The starting design is a 94-residue minibinder that lays its second and third helices against an ArsR/SmtB family metalloregulator, a transcription factor from Nitrincola.

Target sequence: MDAVVFFKCLSDSTRLRIINLLQQRGELCVCELMTALQESQPKVSRHLAQLRNCGLLKDQRRGQWVYYRINPALPAWTADVLNASCQGESQQLASDQQNLLNQQSTDPCGQPDTL

Starting binder: NKDEKVAAKVVKLTKETLKEEGKETKEFLEDIEFMGEDLDSFIKTGDKKFLRLIKHYMFVLMGDNLELFKKVLELMKQSPKFKKFAEYVEEYLN

Co-folded model of the target and the binder:
């Protein structure tokens, strides 16, 4: 992984929030990311595409859900950077995770038109 | 059958275009295949979960390679099953 490409890919507030959530949670589906970020599907899907294109994310289809995770093939130095990012952005990360916890009482991936 | 012939043309176009650009084809083709399957499932069931999946793949494919995705939509118009969907997506892109 080229370090300049890595840091350029993270140079967006929404993409950084996505990466921090996935670093903490392991994997999330698209609707969980929409809930945590409180962003629209077009914006979330575009950022996920950008993160996948730069090699930071992998996706997997499971039934009717698409899950994203941090690319396990990333070199070890990137894990240290992402851990530091979670620590440095801990207030935003806690807020985004709270949005997800609030939604889980109502089925976060089941009812897109009731958003 | 006609839908399978269109699918084969989509695969061939994608492989030729992305290989000429020096890019991997696997993820793009998988997303196209899933989008087509989800469209079929939405038509048969009306389940809005499939509409959300279709929209996700549409925005991802547009972000990956807009010009290739437009050419894929042109091929999909040759399929009676996908023609109206392809025309709708093209209007959305304009």
């Amino acid at each position: 992984m080229d370090a300049v490409v890595f840091f350029k890919c993270l140079s967006d507030s929404t993409r950084l929030r996505i990466i921090n959530l996935l670093q903490q949670r392991g994997e999330l589906c698209v609707c969980e990311l929409m809930t945590a970020l409180q962003e629209s599907q077009p914006k979330v899907s575009r950022h996920l595409a950008q993160l996948r294109n730069c090699g930071l994310l992998k996706d997997q289809r499971r039934g009717q859900w698409v899950y994203y995770r941090i690319n396990p093939a990333l070199p070890a130095w990137t894990a240290d950077v992402l851990n530091a990012s979670c620590q440095g952005e801990s207030q935003q990360l806690a807020s985004d995770q709270q949005n997800l916890l609030n939604q889980q009482s109502t089925d976060p991936c089941g009812q897109p038109d009731t958003l | 059958n006609k839908d399978e012939k269109v699918a084969a043309k989509v695969v061939k176009l994608t492989k030729e275009t992305l290989k000429e650009e020096g890019k991997e084809t696997k993820e793009f083709l998988e997303d196209i295949e899933f989008m087509g399957e989800d469209l079929d499932s939405f038509i048969k069931t009306g389940d809005k979960k499939f509409l959300r999946l279709i929209k996700h793949y549409m925005f991802v494919l547009m972000g990956d390679n807009l010009e290739l995705f437009k050419k894929v939509l042109e091929l999909m118009k040759q399929s009676p099953k996908f023609k109206k969907f392809a025309e709708y997506v093209e209007e959305y892109l304009n």

On helix 3, binder R52 rests against target C31, C109 and P112, H56 hydrogen-bonds to target S45 and Y68, and F59 covers target P42. On helix 2, E27 and D31 form salt bridges with target R52, and D38 forms one with target R61. Both chains have an R52, so below, residues belong to the binder unless marked as the target's.

All structures and binding effects here are computed, not measured, and may be mistaken. Each mutant is compared with the parent sequence, the best design up to that point.

## Mutant 1

With D47→A + R52→I, the modelled interface deteriorates sharply, and no reliable pose emerges. D47 only grazes target Q64 in the parent, whereas R52 reaches target C31, C109 and P112. A short, branched isoleucine may lack that reach, although the two changes are not tested separately.

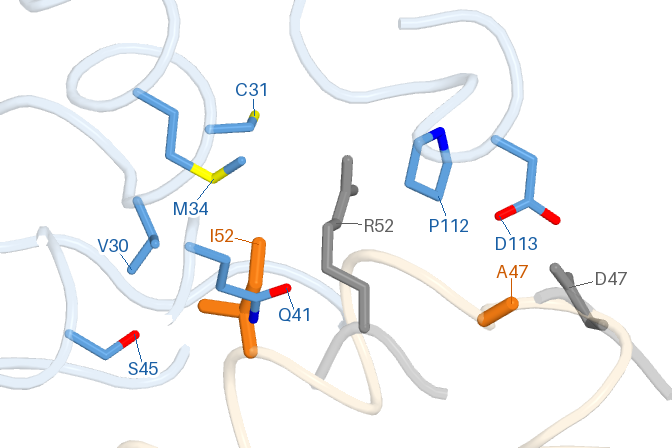
D47→A + R52→I laid onto the parent's pose near target C31, Q41 and P112, with old side chains gray, new ones orange and target residues blue. These views use one predicted model apiece and draw its polar contacts as dashes; the discussion ignores those that don't recur across predictions.

## Mutant 2

H56→S makes the modelled interface deteriorate severely, leaving the binder without a dependable placement. Histidine fits against target V30 and V66 while hydrogen-bonding to target S45 and Y68. Serine is probably too small to span this site.

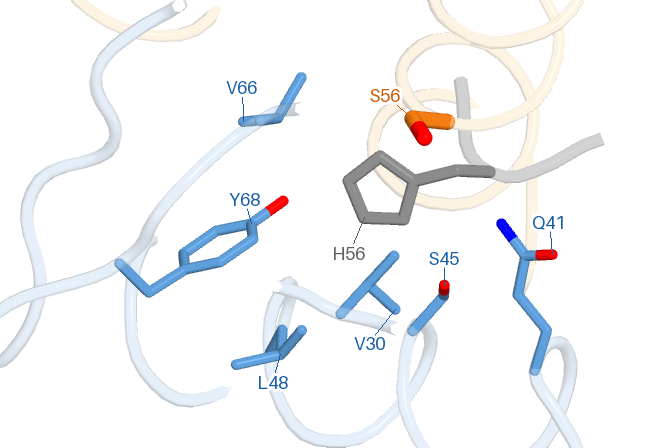
H56→S among target V30, S45, V66 and Y68.

## Mutant 3

The modelled interface deteriorates with K48→R + F59→I. The arginine gains contact with target L115, and isoleucine touches target S45 and R46 as well as the proline that phenylalanine covered. Elsewhere, L53 leaves target R61 and V60 leaves target S45, losses that may outweigh the gains.

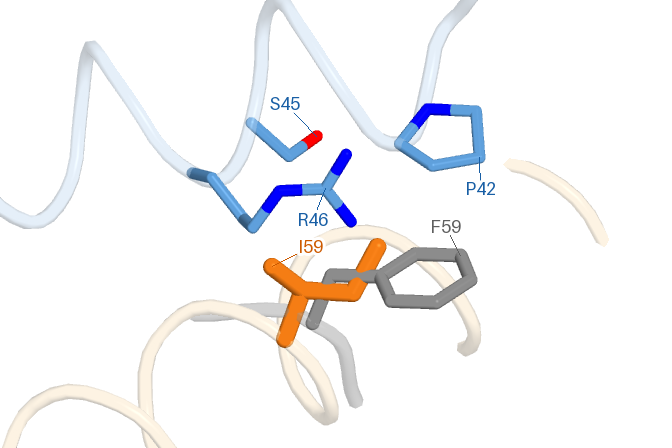
F59→I beside target P42, S45 and R46.

## Mutant 4

L53→F leaves the modelled interface about the same. The larger ring adds packing against target W65 and V66, but R52 loses hydrogen bonds to target Q41 and C109. These effects seem to cancel, and the parent sequence keeps leucine.

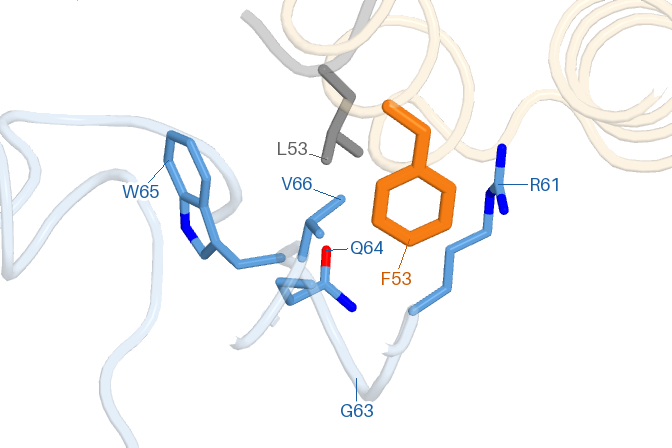
L53→F near target R61, Q64, W65 and V66.

## Mutant 5

After F59→L, the modelled interface deteriorates greatly. No convincing pose remains to compare with the parent's contact at target P42. Aromatic rings stack well on proline, so a flat face may matter more here than hydrophobicity alone.

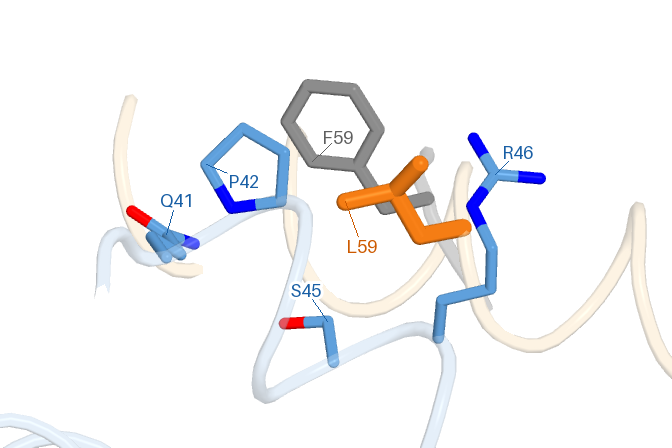
F59→L near target Q41, P42, S45 and R46.

## Mutant 6

With E37→K + F50→Y, the modelled interface improves greatly, and this mutant becomes the parent sequence. Neither new side chain touches the target steadily, and position 50 gives up its packing against target Q64. Elsewhere, L53 meets target W65, Y92 meets target P42, and K55 hydrogen-bonds to target Q41. The benefit may be indirect, as the contacts do not show how either change produces it.

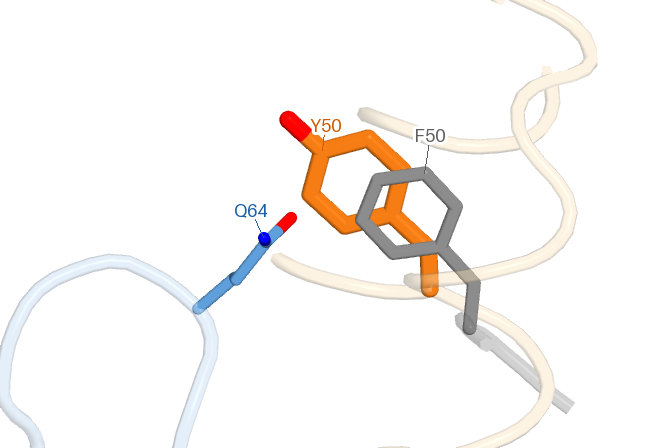
F50→Y shown with target Q64.

## Mutant 7

The modelled interface improves with K55→M, which is carried forward. Methionine gives up lysine's hydrogen bond to target Q41 but packs against both target Q41 and P42, and its flexible, nonpolar chain plausibly suits the proline ring. The binder also shifts, restoring the salt bridge from E27 to target R52 while drawing H56 away from target S45.

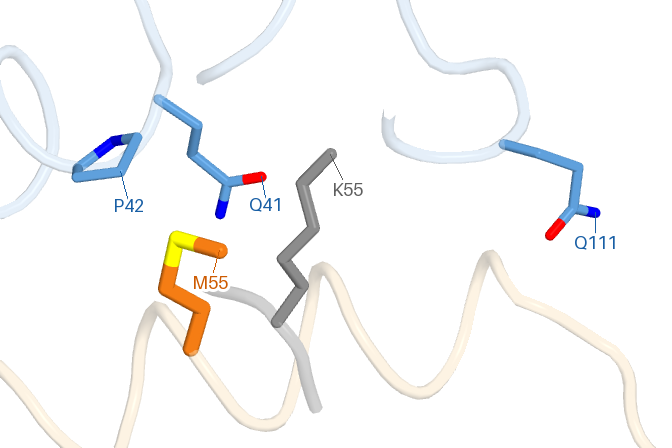
K55→M beside target Q41, P42 and Q111.

## Mutant 8

R52→K makes little difference to the modelled interface and is not adopted. Lysine retains the packing against target C31 and Q41 and the backbone hydrogen bond to the latter. Arginine's additional hydrogen bonds, to target Q41 and G110, therefore appear dispensable.

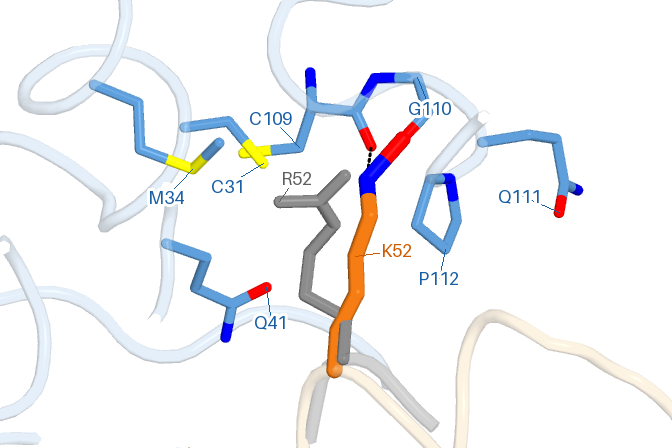
R52→K near target C31, Q41 and G110.

## Mutant 9

Under D31→E + D38→Q + R52→G, the modelled interface deteriorates markedly. Glutamate preserves the salt bridge to target R52, but glutamine loses the one to target R61. Glycine removes the packing against target C31, and the binder moves. Either loss could contribute.

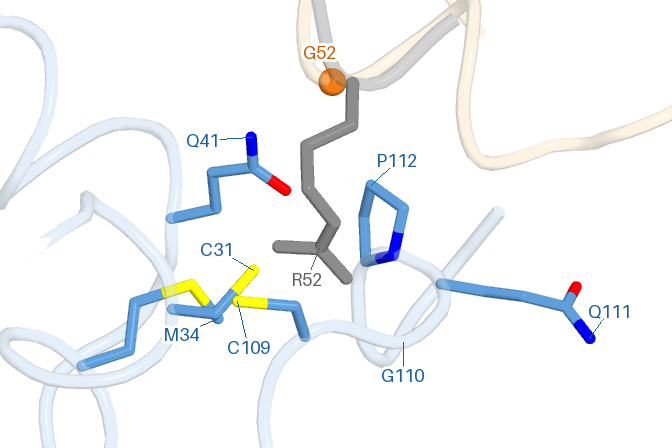
R52→G near target C31, Q41 and P112.

## Mutant 10

F85→I causes the modelled interface to deteriorate steeply. Phenylalanine, on helix 5, lies against target L115, while isoleucine finds no lasting partner. The binder repositions and D31 loses its salt bridge to target R52, suggesting that the ring helps support the wider arrangement.

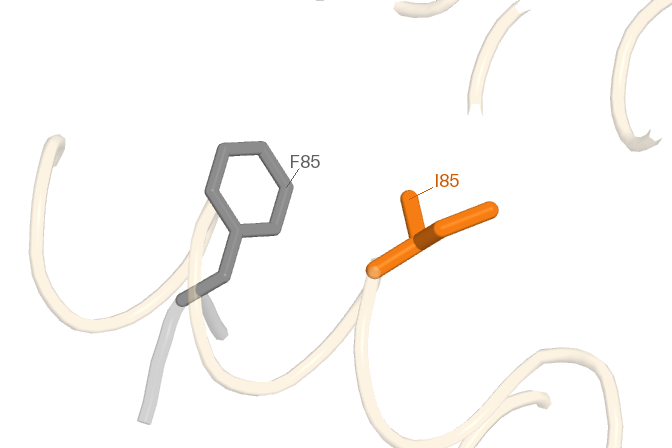
F85→I with the parent binder laid onto the new pose, and no target residue close enough to draw.

## Mutant 11

With F28→K + H56→D + Y57→R, the modelled interface improves, and all three changes enter the parent sequence. K28 hydrogen-bonds to target N53, which phenylalanine only brushed, and D56 keeps histidine's hydrogen bond to target Y68. R57 trades tyrosine's bond to target R61 for a salt bridge with target D59 and a hydrogen bond to target Y68.

These polar gains apparently outweigh having K28 and R57 near the positive target R52, and D56 near the negative target D59. No single change can be credited.

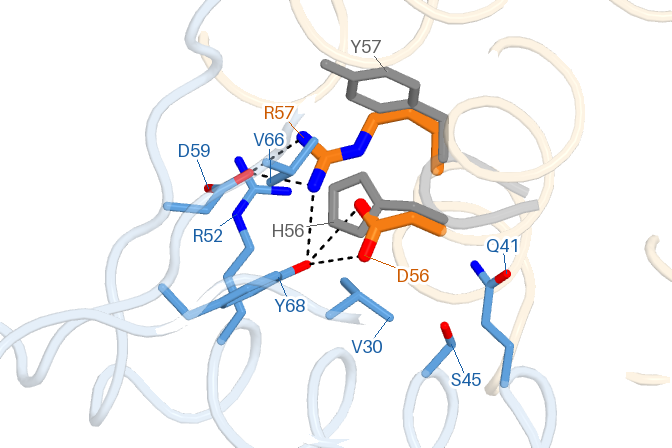
H56→D + Y57→R near target R52, D59 and Y68.

## Mutant 12

The modelled interface deteriorates with D38→A + R57→L + Y92→N. The salt bridges to target R61 and D59 both vanish, with leucine settling against target V66 instead. Asparagine still touches target P42 but loses tyrosine's contact with target S40 and K43. Any of these losses may matter.

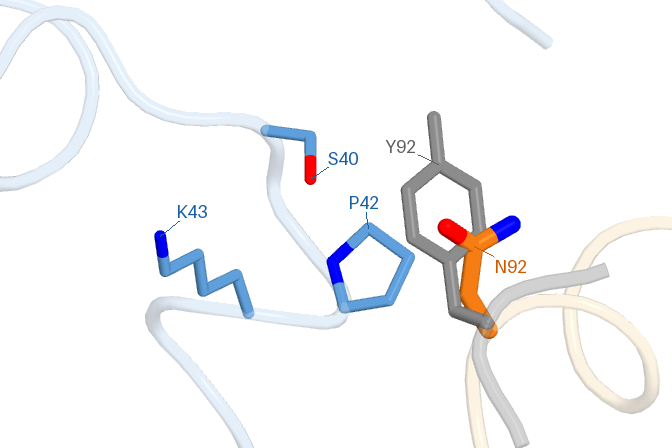
Y92→N beside target S40, P42 and K43.

## Mutant 13

When D31→I + D38→A + R52→K are combined, the modelled interface deteriorates. Removing the acids breaks salt bridges to target R52 and R61, and in the shifted pose lysine holds only target Q41. Since lysine alone was tolerated in an earlier parent, the missing acids are the likelier cause.

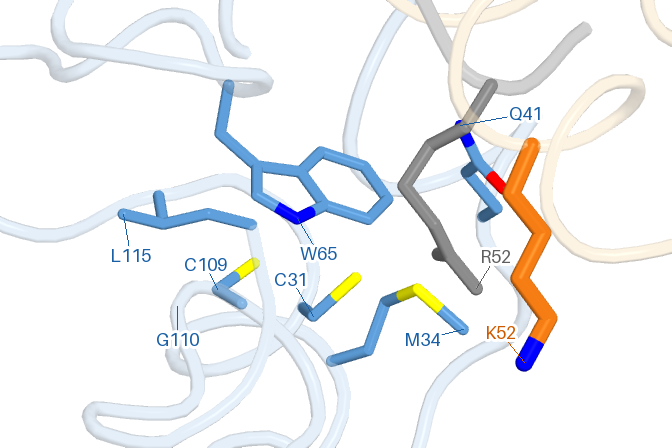
R52→K near target C31, Q41 and C109.

## Mutant 14

R57→D reverses a charge, and the modelled interface deteriorates. Aspartate pairs with target R61 but abandons arginine's bonds to target D59 and Y68. One salt bridge seemingly cannot stand in for the other, perhaps because D38 already serves target R61.

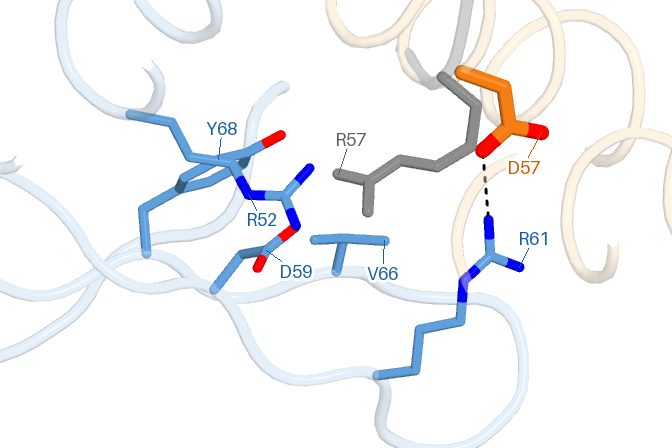
R57→D among target D59, R61 and Y68.

## Mutant 15

The modelled interface is essentially unchanged by F34→E + R52→M, so the parent sequence stays. Glutamate makes only glancing contact with target R61, where phenylalanine packed. Methionine reproduces arginine's packing against target C31, Q41, C109 and P112, which suggests that length matters more than charge at position 52.

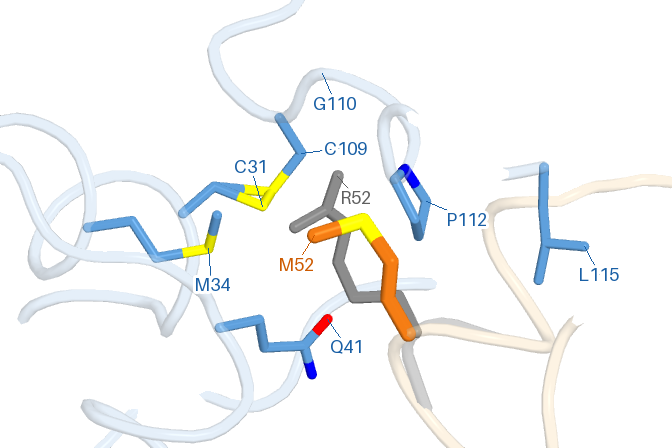
R52→M among target C31, Q41, C109 and P112.

## Mutant 16

Following D38→W, the modelled interface deteriorates. Tryptophan lies against target R61 and V66 but cannot form aspartate's salt bridge. This single change supports the inference that target R61 is better met here by negative charge than by bulk.

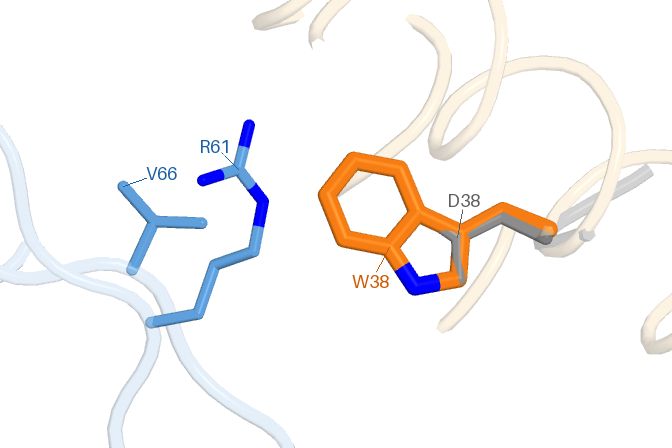
D38→W beside target R61 and V66.

## Mutant 17

With D38→Q + D56→S + R57→W, the modelled interface deteriorates. The binder shifts, serine bonds to target Q41, and tryptophan leans on target R61 and V66. These contacts apparently fail to replace the salt bridges to target R61 and D59 and the hydrogen bonds to target Y68.

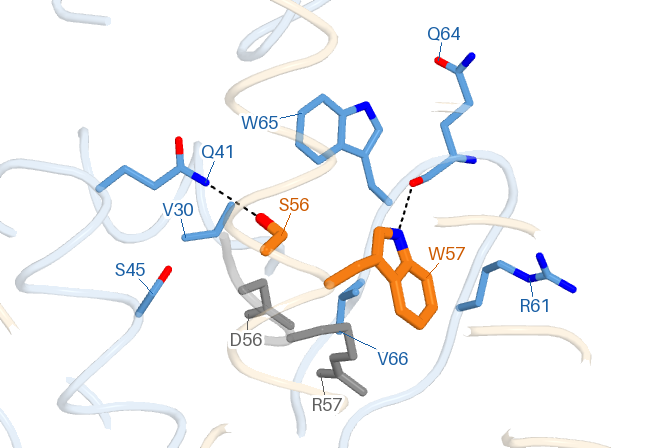
D56→S + R57→W near target Q41, R61, Q64 and V66.

## What the target favors

The best design is mutant 11, which carries F28→K + E37→K + F50→Y + K55→M + H56→D + Y57→R. Its interface is confidently predicted and greatly improved over the starting model.

Final binder: NKDEKVAAKVVKLTKETLKEEGKETKEKLEDIEFMGKDLDSFIKTGDKKYLRLIMDRMFVLMGDNLELFKKVLELMKQSPKFKKFAEYVEEYLN

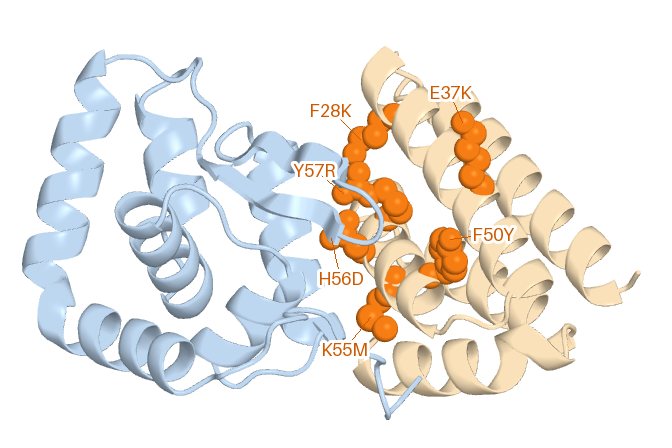
The final complex, with the target pale blue, the binder pale orange and side chains that differ from the start as orange spheres.

The predictions favor acids on helix 2 facing the target's arginines: E27 and D31 at target R52, and especially D38 at target R61. On helix 3, they favor histidine or aspartate at position 56 to hydrogen-bond with target Y68, and, alongside D56, arginine at 57 to pair with target D59. K28, K37 and Y50 belong to improved mutants, but their separate contributions are unknown.

The rest of the modelled interface relies largely on packing. Position 52 suits a long, flexible side chain against target C31 and Q41, whether arginine, lysine or methionine. Target P42 is best met by M55 and the aromatic F59 and Y92, and target L115 by F85.

The predictions disfavor short residues at 52, serine at 56, aliphatic replacements for F59 or F85, and loss of the native-to-design charges at 38 and 57. Extra bulk at 38 or 53 adds contacts without improving predicted binding.